Interviewer: How does the starting design, a 69-residue minibinder, sit on this antitoxin VbhA domain-containing protein from Actinomycetes?

Target: MYTFGYTLGMLIETLSVREARAQLSEALARFRRGDRRPVRVGSHRKTEAVLVPIGVFEELTAERARSLADADASLRAEGQTGSAPADAIMQSWSRGELSTAQMRDQIRALHNVA

Starting binder: DESTEFSIILKRLFKRMGRNSSHVEELFKLFLTEEIEEFRASPKSEDGLTDEIRLIYVLMNQLLQDDDE

Designer: Binder helix 3 lies along a largely helical surface, against target Leu68, Leu75, Met90, Trp93 and Ile107. Helix 1 reaches target Glu78, while helix 2 faces target Arg104 and Arg108. Every structure and outcome here is computed, with no experiment behind it.

Interviewer: The first candidate is E35P. Binder Glu35, in helix 2, forms salt bridges with target Arg104 and Arg108. Which way does binding move?

Designer: Downward: predicted binding deteriorates, and no reliable pose emerges. Proline removes the charge and probably disturbs the helix. The starting design remains the baseline, our best so far.

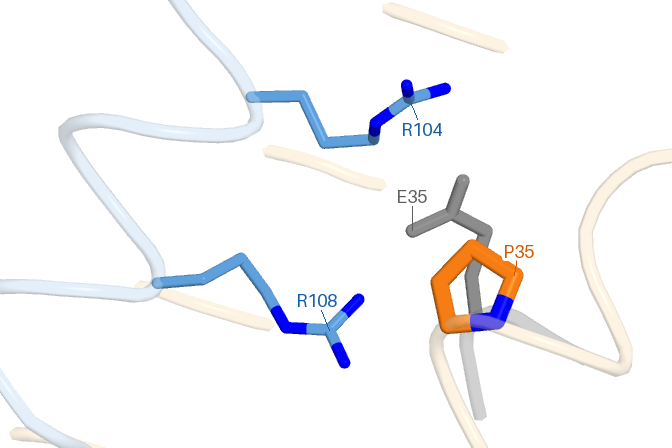
E35P beside target Arg104 and Arg108, with the old side chain gray, the new one orange and target residues blue. Each close-up shows one of several predicted models, with close polar atoms joined by dashes; the text counts only contacts that most of the models share.

Interviewer: In helix 3, Asp51 hydrogen-bonds to target Ser83 and His111, and Tyr57 rests on target Asp70 and Ala71. What happens with D51F and Y57F?

Designer: Predicted binding gets much weaker, with no trustworthy pose, so both are dropped. Phenylalanine cannot make aspartate's hydrogen bonds, a plausible cause, though the substitutions aren't separated.

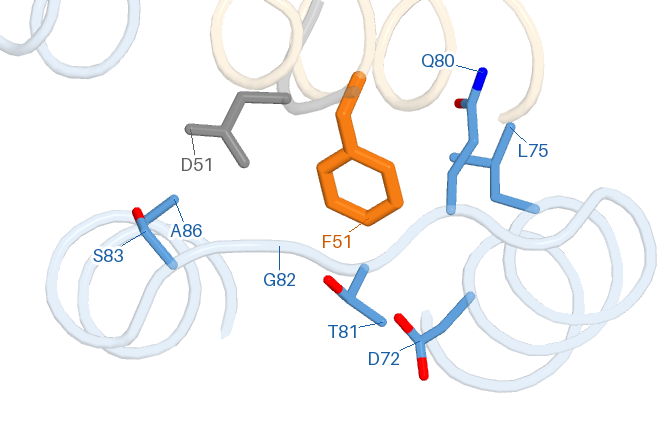
D51F with target Gln80, Ser83, Ala86 and their neighbours.

Interviewer: Glu38 in helix 2 pairs with target Arg108, and Arg54 in helix 3 with target Asp72 and Asp87. Do E38D and R54S reduce affinity?

Designer: Yes, predicted affinity decreases and the placement becomes uncertain. Aspartate shortens the reach and serine loses the charge, so either could be responsible. Neither is kept.

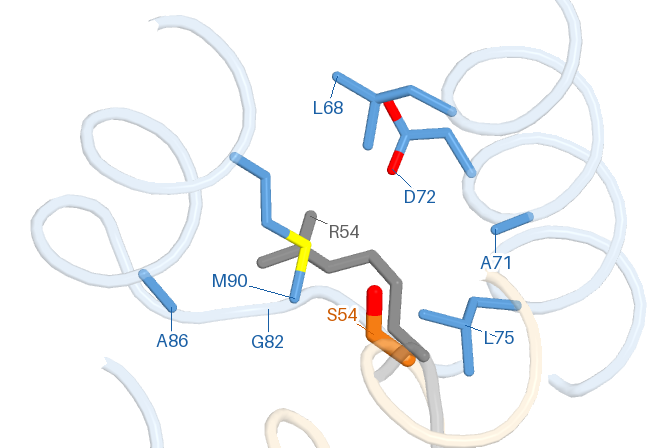
R54S with target Asp72, Leu75, Met90 and nearby residues.

Interviewer: Arg16 in helix 1 binds target Glu78 and the backbone of Ser74, while loop residue Ser45 grazes target His111. What's the verdict on R16N with S45E?

Designer: Unfavourable, with weaker predicted binding, so the baseline stands. Asparagine cannot form a salt bridge, but without a dependable pose the cause stays open.

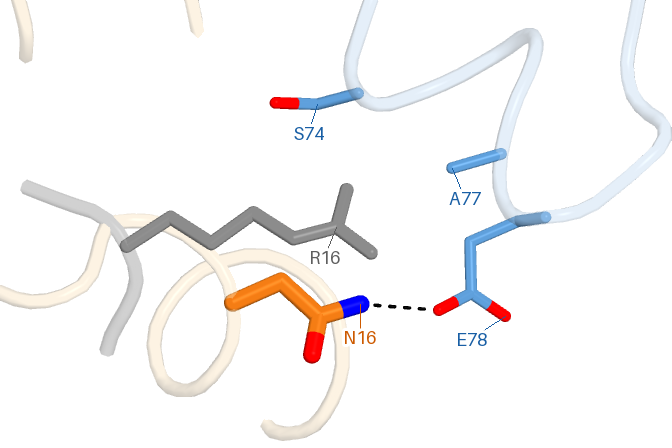
R16N near target Ser74, Ala77 and Glu78.

Interviewer: Now T50A and E52F, in helix 3. Thr50 hydrogen-bonds to target Gln80 and touches Thr81; Glu52 has no lasting partner. Which direction does binding take?

Designer: Upward: predicted binding improves, and this becomes the baseline. Ala50 meets target Leu75, and Phe52 lies against target Arg108 and His111. A ring suits those flat side chains, though the credit belongs to the pair.

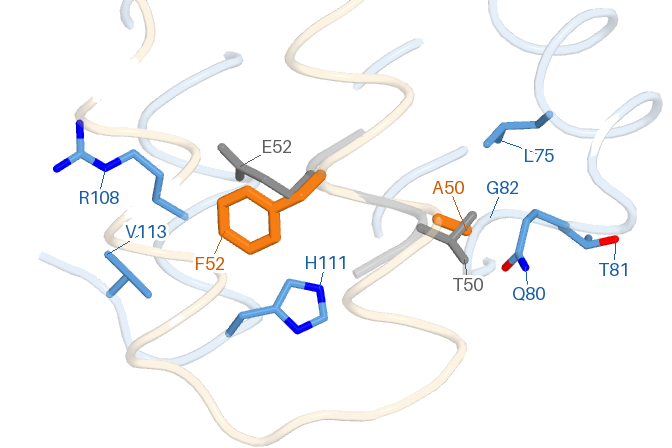
T50A and E52F with target Leu75, Gln80, Arg108 and His111.

Interviewer: Arg16 still pairs with target Glu78. What if we go with R16K?

Designer: Predicted binding is roughly unchanged, so arginine stays. Lys16 only brushes target Ala77 and Glu78, suggesting that this salt bridge is dispensable here.

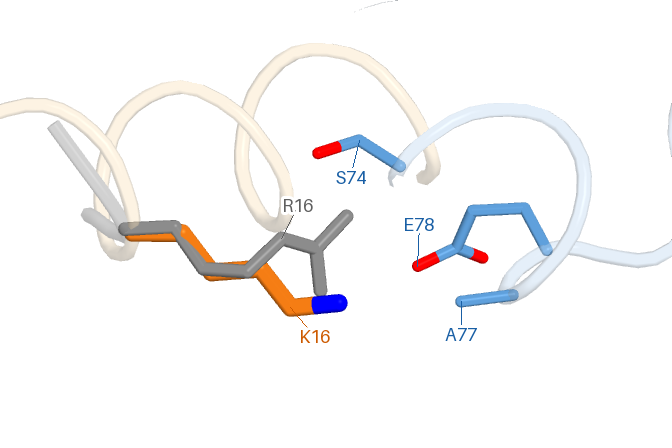
R16K beside target Ser74, Ala77 and Glu78.

Interviewer: Tyr57 now covers target Asp70, Ala71 and Ser74. Does Y57N lower affinity?

Designer: No, modelled affinity seems steady, and the baseline holds. Asn57 retains only target Ala71, but new hydrogen bonds from binder Glu5 to target Gln80 and binder Arg16 to target Ser74 may compensate.

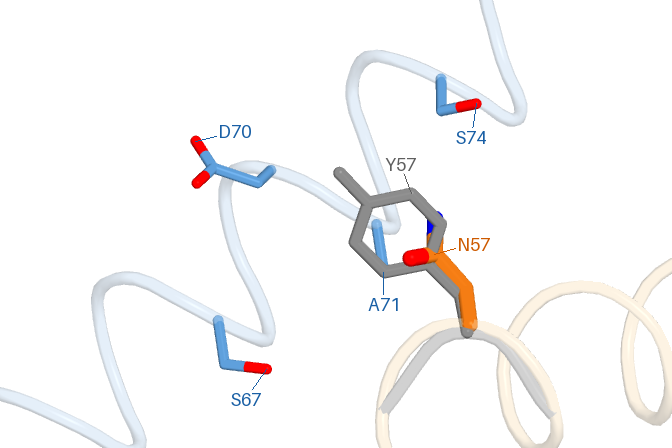
Y57N with target Ser67, Asp70, Ala71 and Ser74.

Interviewer: In helix 3, Phe52 lies on target Arg108 and His111, and Leu59 on target Arg104. Your verdict on F52E with L59Y?

Designer: Strongly unfavourable, with far weaker predicted binding; both are discarded. Glu52 finds no steady partner, while Tyr59 touches target Thr100 and Arg104. Losing the ring's packing probably hurts, but the bulkier tyrosine could too.

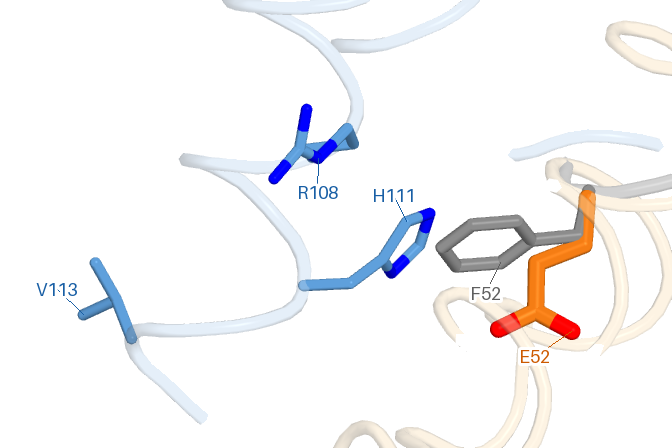
F52E near target Arg108, His111 and Val113.

Interviewer: Loop residue Asn20 has no regular contact with the target. Does N20R shift binding either way?

Designer: No directional change is predicted, and it isn't adopted. Arg20 also stays clear of the target, so its charge presumably has little to act on.

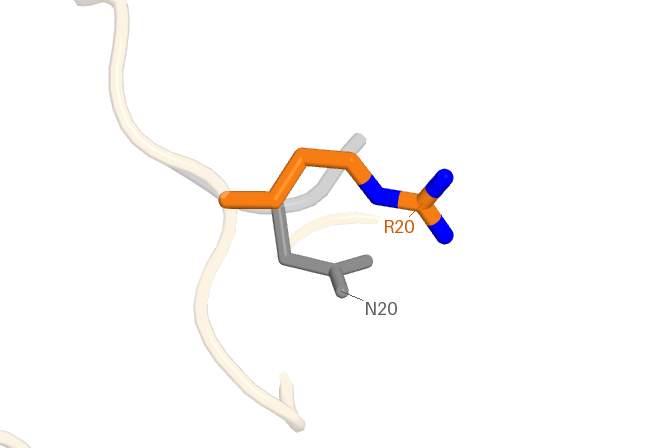
N20R, with no target residue close enough to be drawn.

Interviewer: Arg12 in helix 1 pairs with target Glu78. Arg54 binds target Asp72 and Asp87 while lying against Ala71, Leu75 and Met90. What happens with R12G and R54Y?

Designer: Predicted binding gets weaker, so both arginines stay. Gly12 loses contact, while Tyr54 packs broadly, including against target Leu68, Leu75 and Met90. That packing apparently cannot offset the lost salt bridges, and glycine may also loosen helix 1.

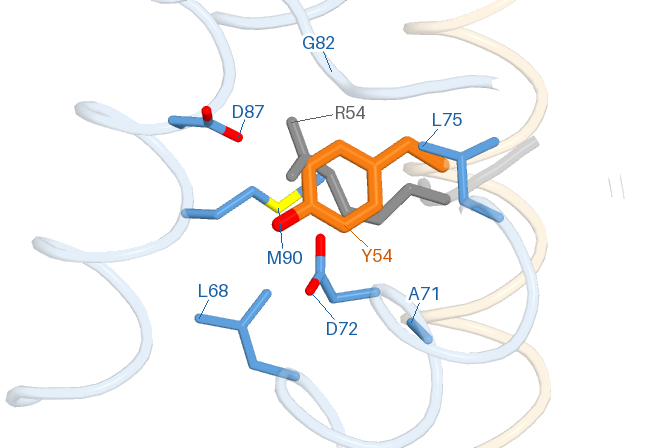
R54Y among target Leu68, Asp72, Leu75, Asp87 and Met90.

Interviewer: In helix 3, Gly48 skims target His111 and Asn61 hydrogen-bonds to target Ser67. Do G48S and N61L reduce affinity?

Designer: No, predicted affinity increases, giving a new baseline. Ser48 sits against target His111, and Leu61 against target Ser67 and Asp70. Binder Tyr57 also gains hydrogen bonds to target Asp70 and Ser74. Closer packing and a steadier helix may both help, with neither substitution isolated.

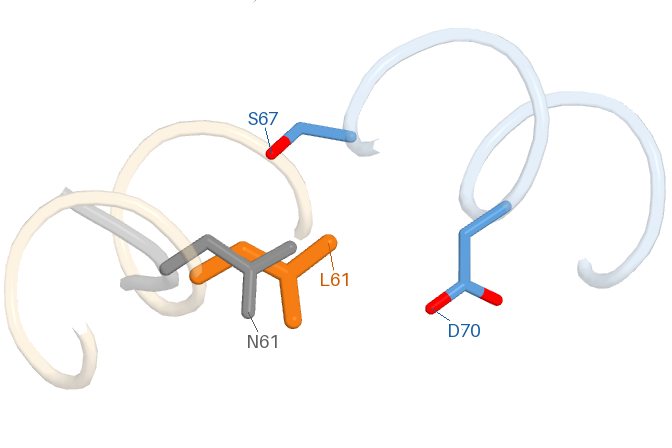
N61L beside target Ser67 and Asp70.

Interviewer: Leu13 in helix 1 rests on target Ser74 and Glu78. What's the verdict on L13Q?

Designer: Unfavourable: modelled binding weakens, and leucine stays. Gln13 keeps those contacts and hydrogen-bonds to target Ser74, but binder Tyr57 loses its bonds to target Asp70 and Ser74. The new polar group may be disrupting its neighbours.

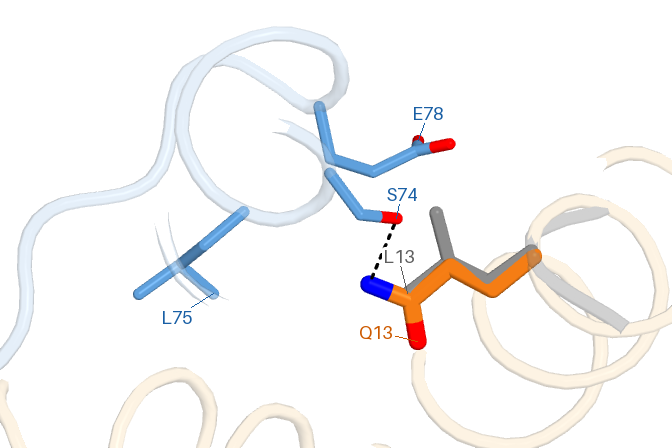
L13Q with target Ser74, Leu75 and Glu78.

Interviewer: Ile9, also in helix 1, touches target Glu78. Which way does I9W take binding?

Designer: Sharply downward in the prediction, so it is set aside. Trp9 contacts target Leu75 and Glu78, but binder Leu13 loses its packing and binder Arg16 its salt bridge. The large ring likely pushes helix 1 out of place.

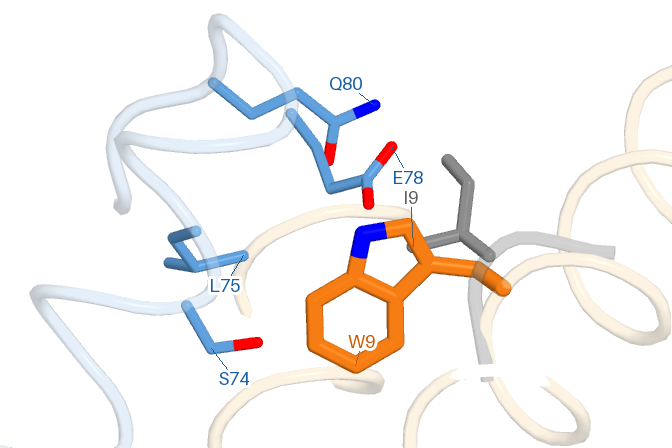
I9W near target Ser74, Leu75, Glu78 and Gln80.

Interviewer: Ile53 in helix 3 leans on target Leu75. What happens if we go with I53L?

Designer: Predicted binding improves, and this is the new baseline. Leu53 turns to target Gln80, and binder Val58 picks up target Leu68, although binder Glu35 loses its salt bridge to target Arg104. Leucine branches farther from the backbone, which may help the helix settle.

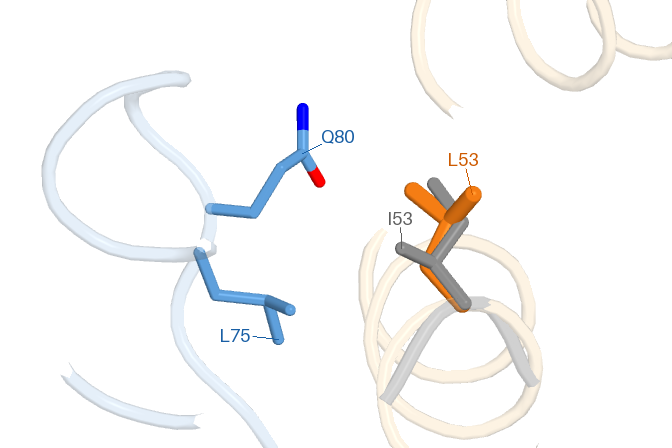
I53L with target Leu75 and Gln80.

Interviewer: Loop residue Ser42 grazes target His111 and Val113. Tyr57 hydrogen-bonds to target Asp70 and Ser74 and covers Ala71. Do S42A and Y57L cost affinity?

Designer: Yes, predicted affinity falls greatly, and neither is kept. Ala42 sits much as serine does, while Leu57 retains only target Ala71. The lost hydrogen bonds may matter, but asparagine was tolerated before they formed, and S42A could contribute.

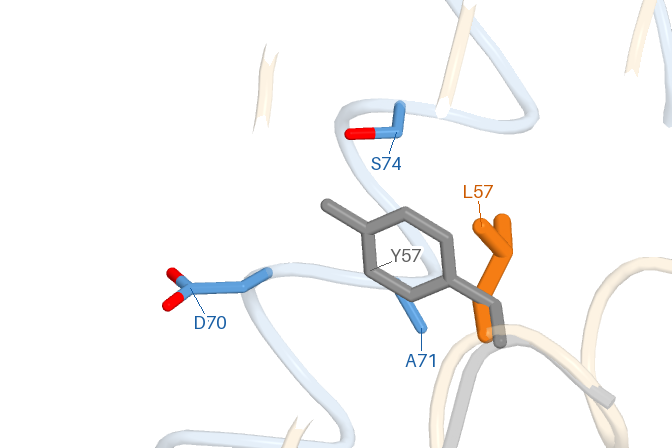
Y57L beside target Asp70, Ala71 and Ser74.

Interviewer: Glu5 in helix 1 just reaches target Gln80, and Phe52 lies on target His111. How do you judge E5D with F52M?

Designer: Unfavourable, with weaker predicted binding, so the baseline stays. Asp5 loses touch, and Met52 only brushes target Ile107 and Arg108. This again hints that His111 suits a ring, though the substitutions came together.

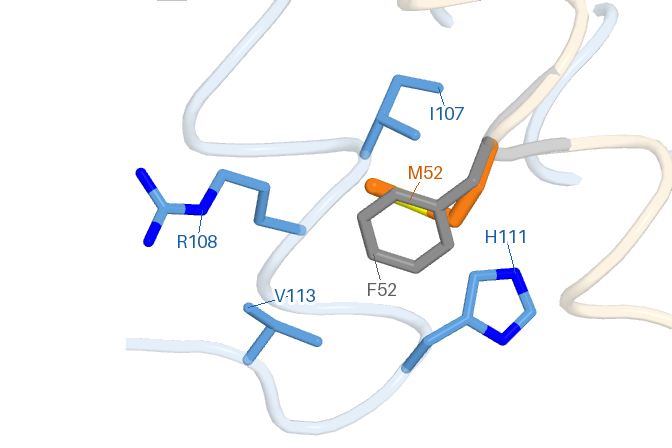
F52M with target Ile107, Arg108, His111 and Val113.

Interviewer: Arg54 still binds target Asp72 and Asp87, while Leu59 now lightly touches target Thr100 and Met103. Where do R54Q and L59A send binding?

Designer: Downward: predicted binding deteriorates, and both are dropped. Gln54 keeps target Leu75 and Met90 but has no salt bridges, and Ala59 makes no steady contact. The missing charge is a likely cause, though Leu59 may matter too.

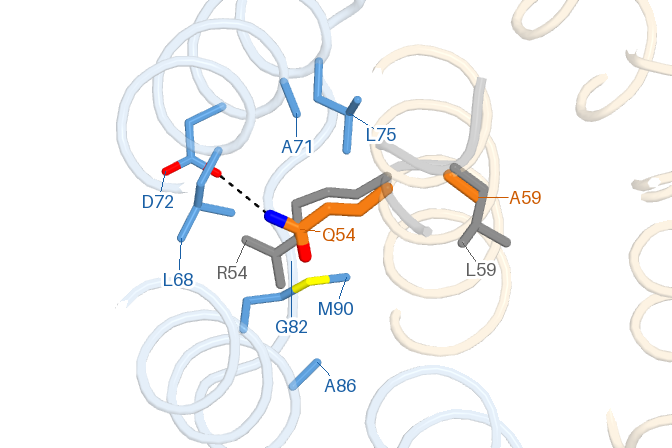
R54Q with target Asp72, Leu75, Met90 and surrounding residues.

Interviewer: Which design comes out best overall?

Designer: The one carrying G48S, T50A, E52F, I53L and N61L, all in helix 3. It is predicted to bind far better than the start, with a confidently modelled interface.

Final binder: DESTEFSIILKRLFKRMGRNSSHVEELFKLFLTEEIEEFRASPKSEDSLADFLRLIYVLMLQLLQDDDE

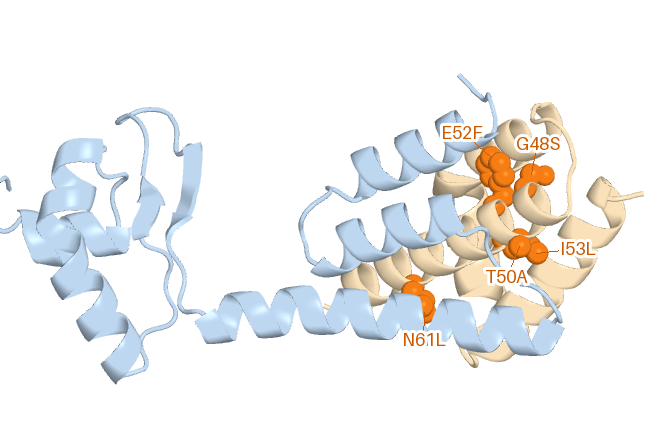
The final complex, with the target pale blue, the binder pale orange and side chains that differ from the start as orange spheres.

Interviewer: So what does this target want from a binder?

Designer: The predictions favor a helix 3 that combines polar anchors with close packing. Binder Asp51 hydrogen-bonds to target Ser83 and His111, and Arg54 supplies positive charge to target Asp72 and Asp87. Nonpolar Leu55 and Val58 cover the patch around target Leu68, Met90, Trp93 and Ile107. Around that core, they favor an aromatic ring at binder position 52, leucines at 53 and 61, small residues at 48 and 50, and Tyr57 bonding to target Asp70 and Ser74. Of the gains, only Leu53 is shown alone.

On the flanks, the preferred design has binder glutamates 34, 35 and 38 facing target Arg108, and Ile9, Arg12, Leu13 and Arg16 around target Glu78. The predictions argue against great bulk at binder position 9, a polar swap at 13 and proline at 35. They also discourage replacing Asp51, Phe52 or Arg54, though that evidence comes from paired substitutions.